Scientist: The surface this nanobody covers is a patch of helices and loops, where residues from near both ends of the target chain come together. The target is a GP-PDE domain-containing protein from Flavobacteriales.

The target sequence is MNKEQIIIHRVNSIEFLKLIEHKFGCEIDIRTNGSSLILNHDPFASGESLIDFLDEYRHGTLVLNIKETGIEKTVLEEIRKRNISSYFLLDVEMPYTIKATMRNEKNIAVRFSEFETIENASFFISKLNWIWIDSITKVPINKENFKIINQYNICVVCPSLWNRVNEINNVKQNLDSYRFNNIKVITKMNHVNNWLKK

The starting nanobody is QVQLVESGGGSVQPGESLRLSCQASGRSIILFSMAWYRQAPGKQRELVARILLFGEASYGDSAWGRFTISRDNTRNTVYLQMTSLNVEDTAVYYCNGEYLDEDEDNRIYSYWGRGTQVTVSS

Predicted complex (target, then binder):
């Protein structure tokens, strides 16, 4: 993969963001501290200001993991103010997602995994722009579901996020056997070299 | 464990060039962000140049257009090529390396060399 196809996992600080080359994308976890939007994966904690983070953001595709229902509109307003053009919402609750499709808000990921069916993903074709393919025990892509998946912008979860570092090269080779239109991988900084073209 | 040792400093006249080297030991720099900082007498330490893991470089205002940072991961070494030196470039130059530990809640560890003196005098 090229650098533009790689998204760095859990970039919840400006200090970390500054270590990431601008061609890479970033994934962030968004919460509130009650009065403002912050970055943290865990609840009941403090975190970096989302606004301060976005002011520094010059990188690739931004994955906005929504950890609290009800902040989606406010997050999108801050994104729009900064002209960030490549982004999507992740882990948005279904009631919000359904309403969003009715108003043509398409930069939301539908999930696909061993436990989240391809049939559900098929329902959102032309309604959502992104599919998030989790690799809980394996990457669930095969010849039968490939054509459905390939109608989306794709983000595949690297096996390293599930502690299966030894599977990265095999997954990469298997993904390379398909002709994806638009595919990205989310991975850890330490494993970017496994995904890059030589 | 990680040790950074700068070399290549010295005295030069305005307009001349120098190449600084930073030799790392104890660990490979392949997963490190590497940088050069400098500190002139009576001033705060300032960033001169930074080079990220895959070669993206950035420069402080004082280095702009004159200095080039590069890295050689096989030799475990970082370079600062300085050209068109002037008296304002007189400072102690420090090598810095930063390591992101993704297994320790993305903690960032910072390592510093002892510095090398650069003196530009007419």

How does it sit there, numbering each chain sequentially rather than by an antibody scheme?

Colleague: CDR2 lies against the target's E21, H22 and F24, while CDR3 reaches F16, L19 and M189. All structures and outcomes here are model predictions, so experiments might show something different. Each variant is compared with the reference, the best design up to that point.

Scientist: The binder's I108, in CDR3, rests against the target's E15 and L19. What does I108->F do?

Colleague: It comes out far behind in the prediction. The complex has no reliable modelled arrangement, so there are no new contacts to describe. The aromatic ring may be too bulky for the space isoleucine fills.

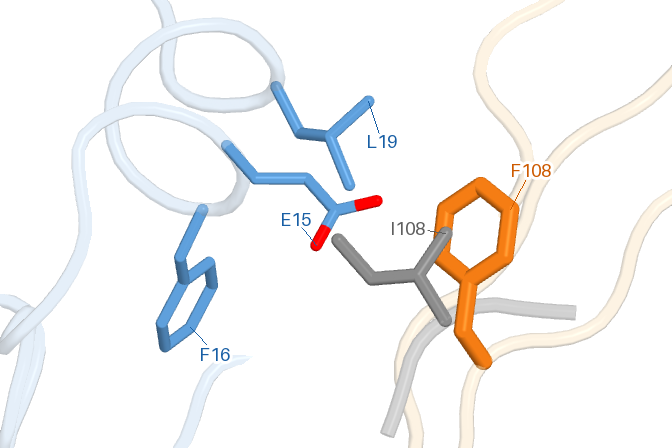
I108->F is shown with target residues E15, F16 and L19, with the old side chain gray, the new one orange and the target's residues blue. Dashes in these pictures mark polar contacts in a single prediction; the text goes by what most predictions agree on, which may be fewer bonds.

Scientist: In CDR1, I30 only grazes the target's N193. What about I30->D?

Colleague: That substitution is predicted to improve binding, and the variant becomes the reference. D30 has no lasting contact with the target, so contacts don't explain the gain. Possibly a charged side chain suits this peripheral spot better than a hydrophobic one with little to cover it.

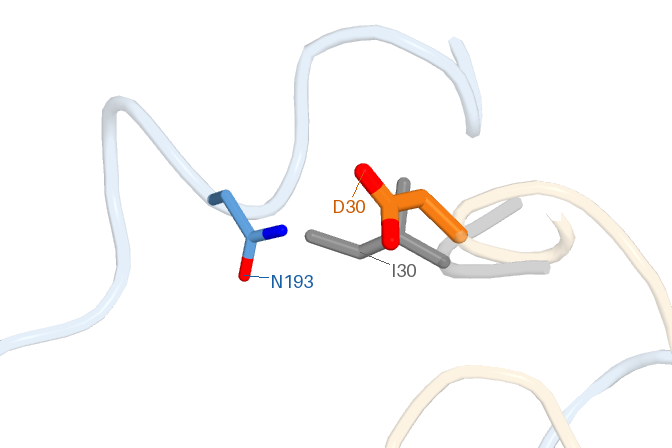
I30->D is shown with the target's N193.

Scientist: The binder's E98, in CDR3, lies near the target's E15, another negative charge. How does E98->V fare?

Colleague: It scores about level with the reference, so E98 stays. Valine removes the like-charge pairing and settles against the target's L19. Both sound helpful, but apparently neither counts for much here.

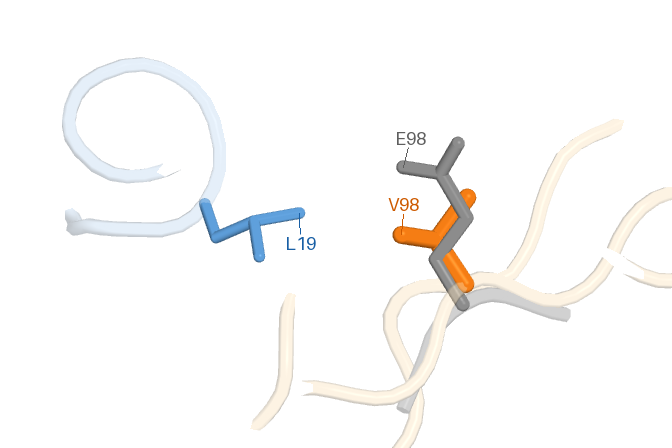
E98->V is shown with the target's L19.

Scientist: D105, also in CDR3, has no consistent contact with the target. And D105->G?

Colleague: Predicted binding is essentially unchanged, and D105 is kept. Glycine makes no stable contact either. Losing the charge and adding backbone freedom seem to matter little at a position that doesn't engage the target.

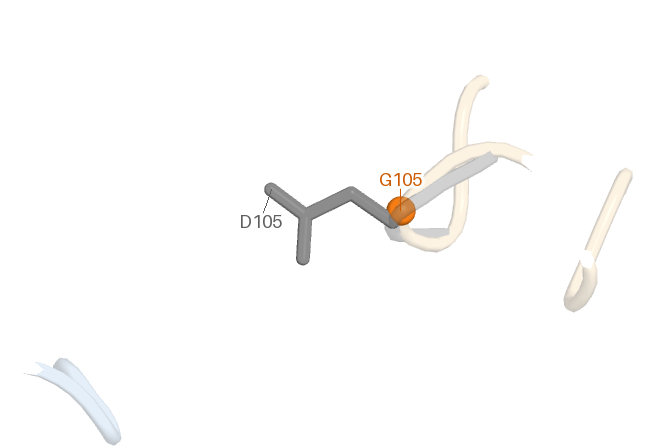
D105->G is shown, with no target residue near enough to draw.

Scientist: F54 in CDR2 nestles among the target's E21, F24, V192, N193 and L196, and its backbone hydrogen-bonds to K3 and E21. What happens with F54->L?

Colleague: The variant scores below the reference. Leucine retains only the contact with F24, and the backbone hydrogen bonds at position 54 disappear. The binder's G55 and E56 also lose their backbone bonds to E21, and E56 its bond to the H22 backbone. The ring probably fills this hydrophobic site in a way that holds the neighboring loop in place.

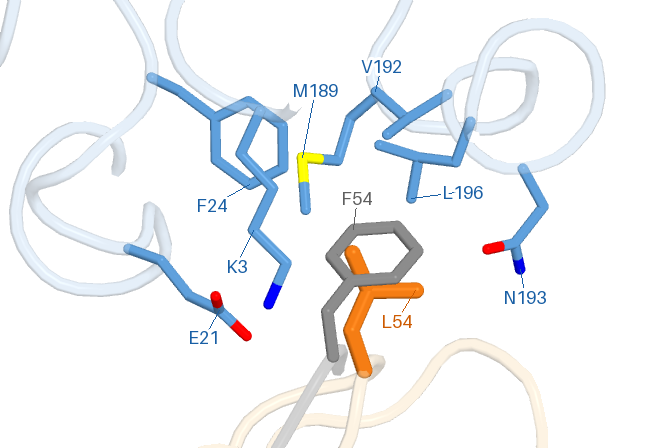
F54->L is shown with the target's K3, E21, F24, M189, V192, N193 and L196.

Scientist: Starting from those same phenylalanine contacts, what does F54->M give?

Colleague: It is predicted to impair binding. Methionine reaches E21, F24, V192 and N193, but it misses L196 and lacks the backbone bonds to K3 and E21. The binder's E56 also lets go of H22. A flexible chain seems to cover much of the site without bracing the loop as a flat, rigid ring does.

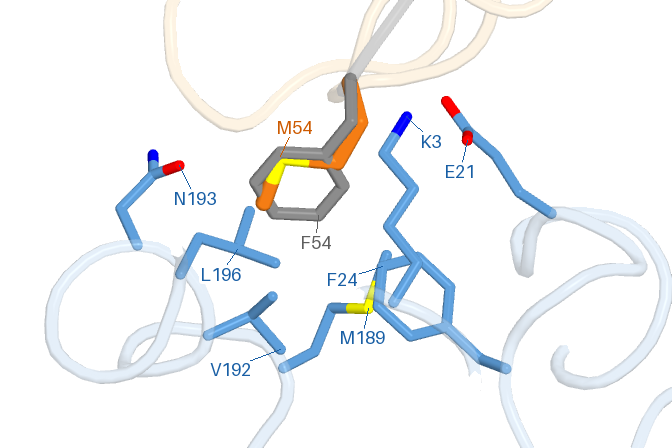
F54->M is shown with the target's K3, E21, F24, M189, V192, N193 and L196.

Scientist: Nearby in CDR2, L52 leans on the target's L19 and E21. How about L52->Y?

Colleague: It comes out roughly even in the prediction, so L52 remains. Tyrosine keeps those contacts and adds I20, while the binder's F54 gains M189 and its E102 fits against N190. However, E56 loses its hydrogen bonds and packing with H22. The gains and losses plausibly cancel.

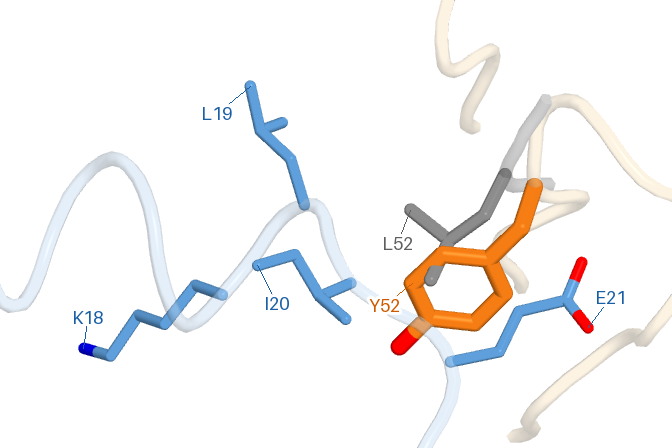
L52->Y is shown with the target's K18, L19, I20 and E21.

Scientist: L31 in CDR1 sits against the target's N190. What is the effect of L31->E?

Colleague: This variant scores above the reference and replaces it, so D30 and E31 both carry forward. E31 has no persistent target contact, but the binder's F54 now touches M189. The benefit may be indirect, through a small shift in how CDR2 sits, though the contacts don't establish that.

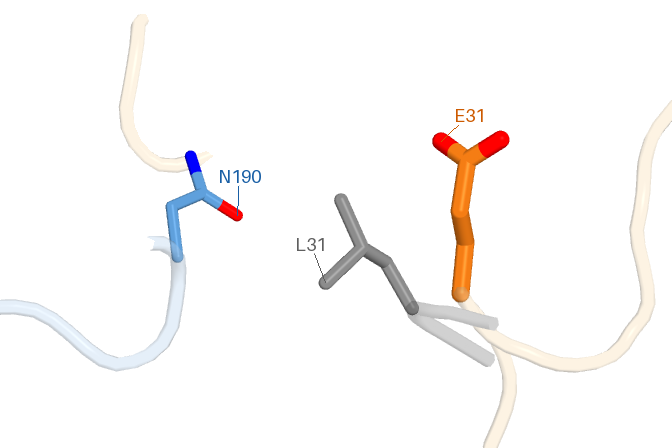
L31->E is shown with the target's N190.

Scientist: F54 now lies against F24, M189, V192 and N193, with its backbone still bonded to K3 and E21. What about F54->P?

Colleague: Proline falls far behind in the prediction. It touches F24, M189 and V192, but loses N193 and the backbone bonds. G55 loses its bond to E21, and E56 its packing with E21 and its bond to the H22 backbone, although E98 gains contact with L19. Proline has no amide hydrogen to donate and restricts the backbone, which likely compounds the loss of the aromatic ring.

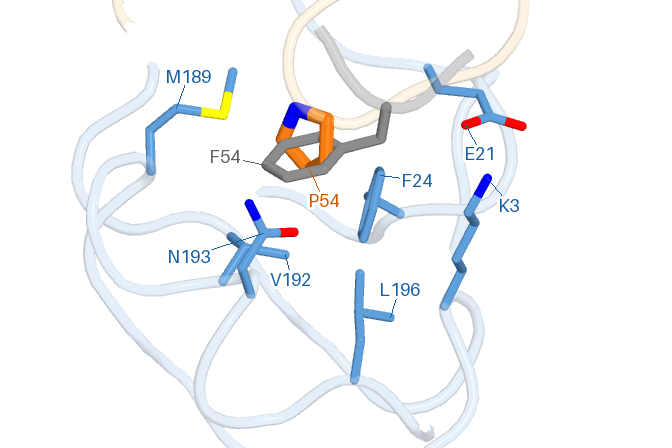
F54->P is shown with the target's K3, E21, F24, M189, V192, N193 and L196.

Scientist: In this reference, E98 just brushes the target's L19. What does E98->V do in that setting?

Colleague: Again the variant scores about the same, and it is not carried forward. Valine makes firmer contact with L19, but extra hydrophobic contact from this position appears to add little.

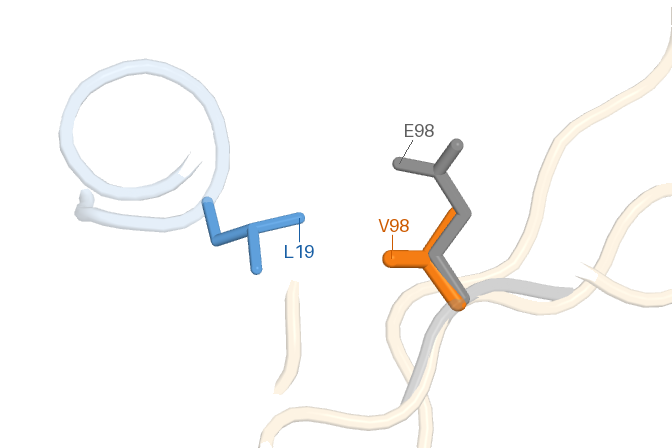
E98->V is shown in the design carrying D30 and E31, with the target's L19.

Scientist: I108 currently fits against the target's E15, F16 and L19. How does I108->N fare?

Colleague: It is predicted to impair binding severely. Asparagine touches and hydrogen-bonds to E15 but gives up F16 and L19. The binder's L100 trades M189 for L19, F54 trades M189 for E21, and D103 forms a salt bridge with the target's K188. The new polar bonds apparently cannot replace the hydrophobic fit. Together with the phenylalanine result, this suggests that both size and nonpolar character matter here.

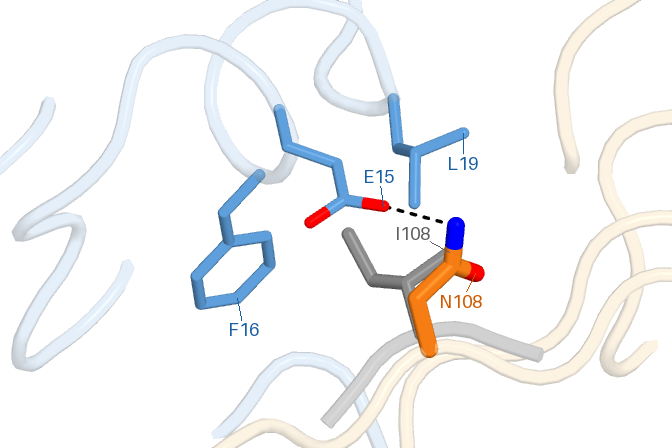
I108->N is shown with the target's E15, F16 and L19.

Scientist: L53 in CDR2 makes only glancing contact with the target's E21 and M189. And L53->H?

Colleague: That one scores below the reference. Histidine touches the same residues just as lightly, and F54 picks up contact with E21. The contacts don't account for the drop, though a polar ring may pay a price for sitting there without a hydrogen-bond partner.

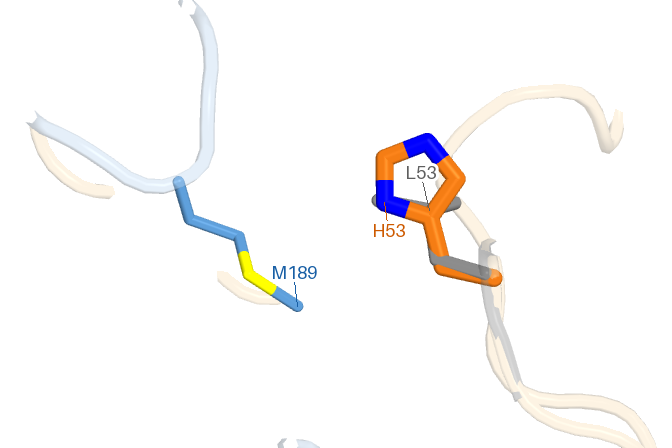
L53->H is shown with the target's M189.

Scientist: Back at F54, with its ring against F24, M189, V192 and N193 and its backbone bonded to K3 and E21, what does F54->H do?

Colleague: The prediction puts it behind. Histidine contacts E21, F24, M189 and V192 and keeps the bond to K3, but loses N193 and the backbone bond to E21. A flat ring alone seems insufficient, probably because this one is smaller and more polar than the site prefers.

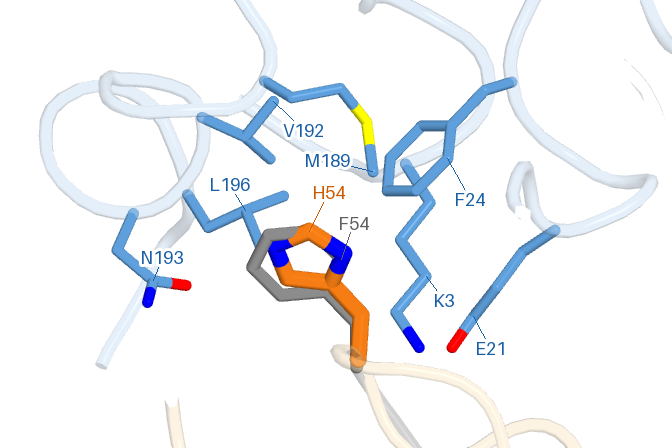
F54->H is shown with the target's K3, E21, F24, M189, V192, N193 and L196.

Scientist: L53 still only skims E21 and M189. What happens with L53->R?

Colleague: It comes out ahead in the prediction and becomes the reference. R53 lies along M189, hydrogen-bonds to N190 and makes a backbone hydrogen bond to E21. F54 gains contact with E21, while the binder's E56 loses its backbone bond to E21 and also its unfavorable closeness to that residue's charge. Arginine's long stem and polar tip probably reach partners that leucine and histidine cannot, with no salt bridge appearing.

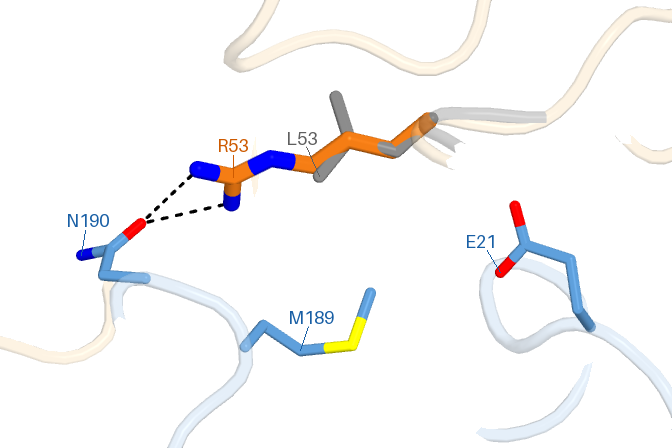
L53->R is shown with the target's E21, M189 and N190.

Scientist: Next to it, L52 still rests against the target's L19 and E21. What about L52->N?

Colleague: The variant scores far below the reference. Asparagine hardly reaches either residue, and the backbone bonds from R53 to E21 and from F54 to K3 and E21 are lost. Since tyrosine is tolerated here, the position likely needs enough nonpolar bulk to support the loop against the target.

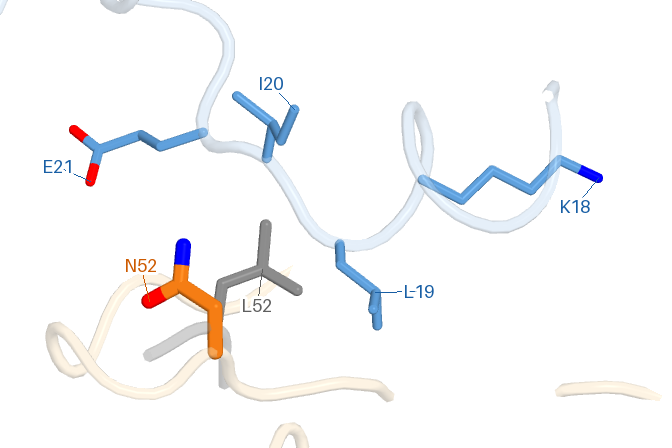
L52->N is shown with the target's K18, L19, I20 and E21.

Scientist: E98 remains in faint contact with the target's L19. How does E98->Q compare?

Colleague: Predicted binding hardly moves, so E98 stays. Glutamine drops the charge and sits more snugly against L19. As with valine, neither change seems to matter.

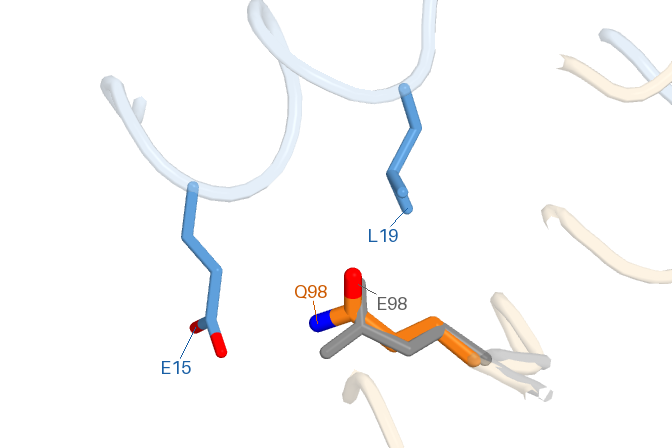
E98->Q is shown with the target's E15 and L19.

Scientist: Which design is best overall, then?

Colleague: The one combining I30->D, L31->E and L53->R. It comes out far ahead of the starting nanobody in the prediction, and its interface is modelled with confidence.

Its sequence is QVQLVESGGGSVQPGESLRLSCQASGRSIDEFSMAWYRQAPGKQRELVARILRFGEASYGDSAWGRFTISRDNTRNTVYLQMTSLNVEDTAVYYCNGEYLDEDEDNRIYSYWGRGTQVTVSS

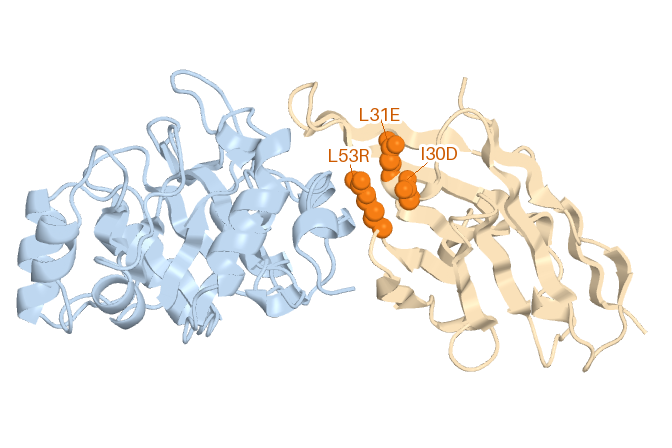
The whole final complex is shown with the target pale blue, the binder pale orange and the side chains that differ from the start as orange spheres.

Scientist: What does this target want from a binder?

Colleague: The predictions favor a well-supported CDR2 whose backbone hydrogen-bonds to the target's K3 and E21. That means phenylalanine at binder position 54, against F24, M189, V192 and N193, and nonpolar bulk at 52, against L19, where leucine and tyrosine both serve. At 53 they favor arginine, reaching M189 and N190.

In CDR3, they favor isoleucine at 108, against the target's E15, F16 and L19. The binder's L100, E102 and N106 also contribute contacts, as do G55 and E56 in CDR2, but these positions are not varied, so their preferences are unknown. Acidic residues score above the original hydrophobic ones at 30 and 31 despite making no lasting contact, while 98 and 105 tolerate the substitutions tried.

The predictions argue against asparagine at 52 or 108, phenylalanine at 108, histidine at 53, and leucine, methionine, histidine or especially proline at 54.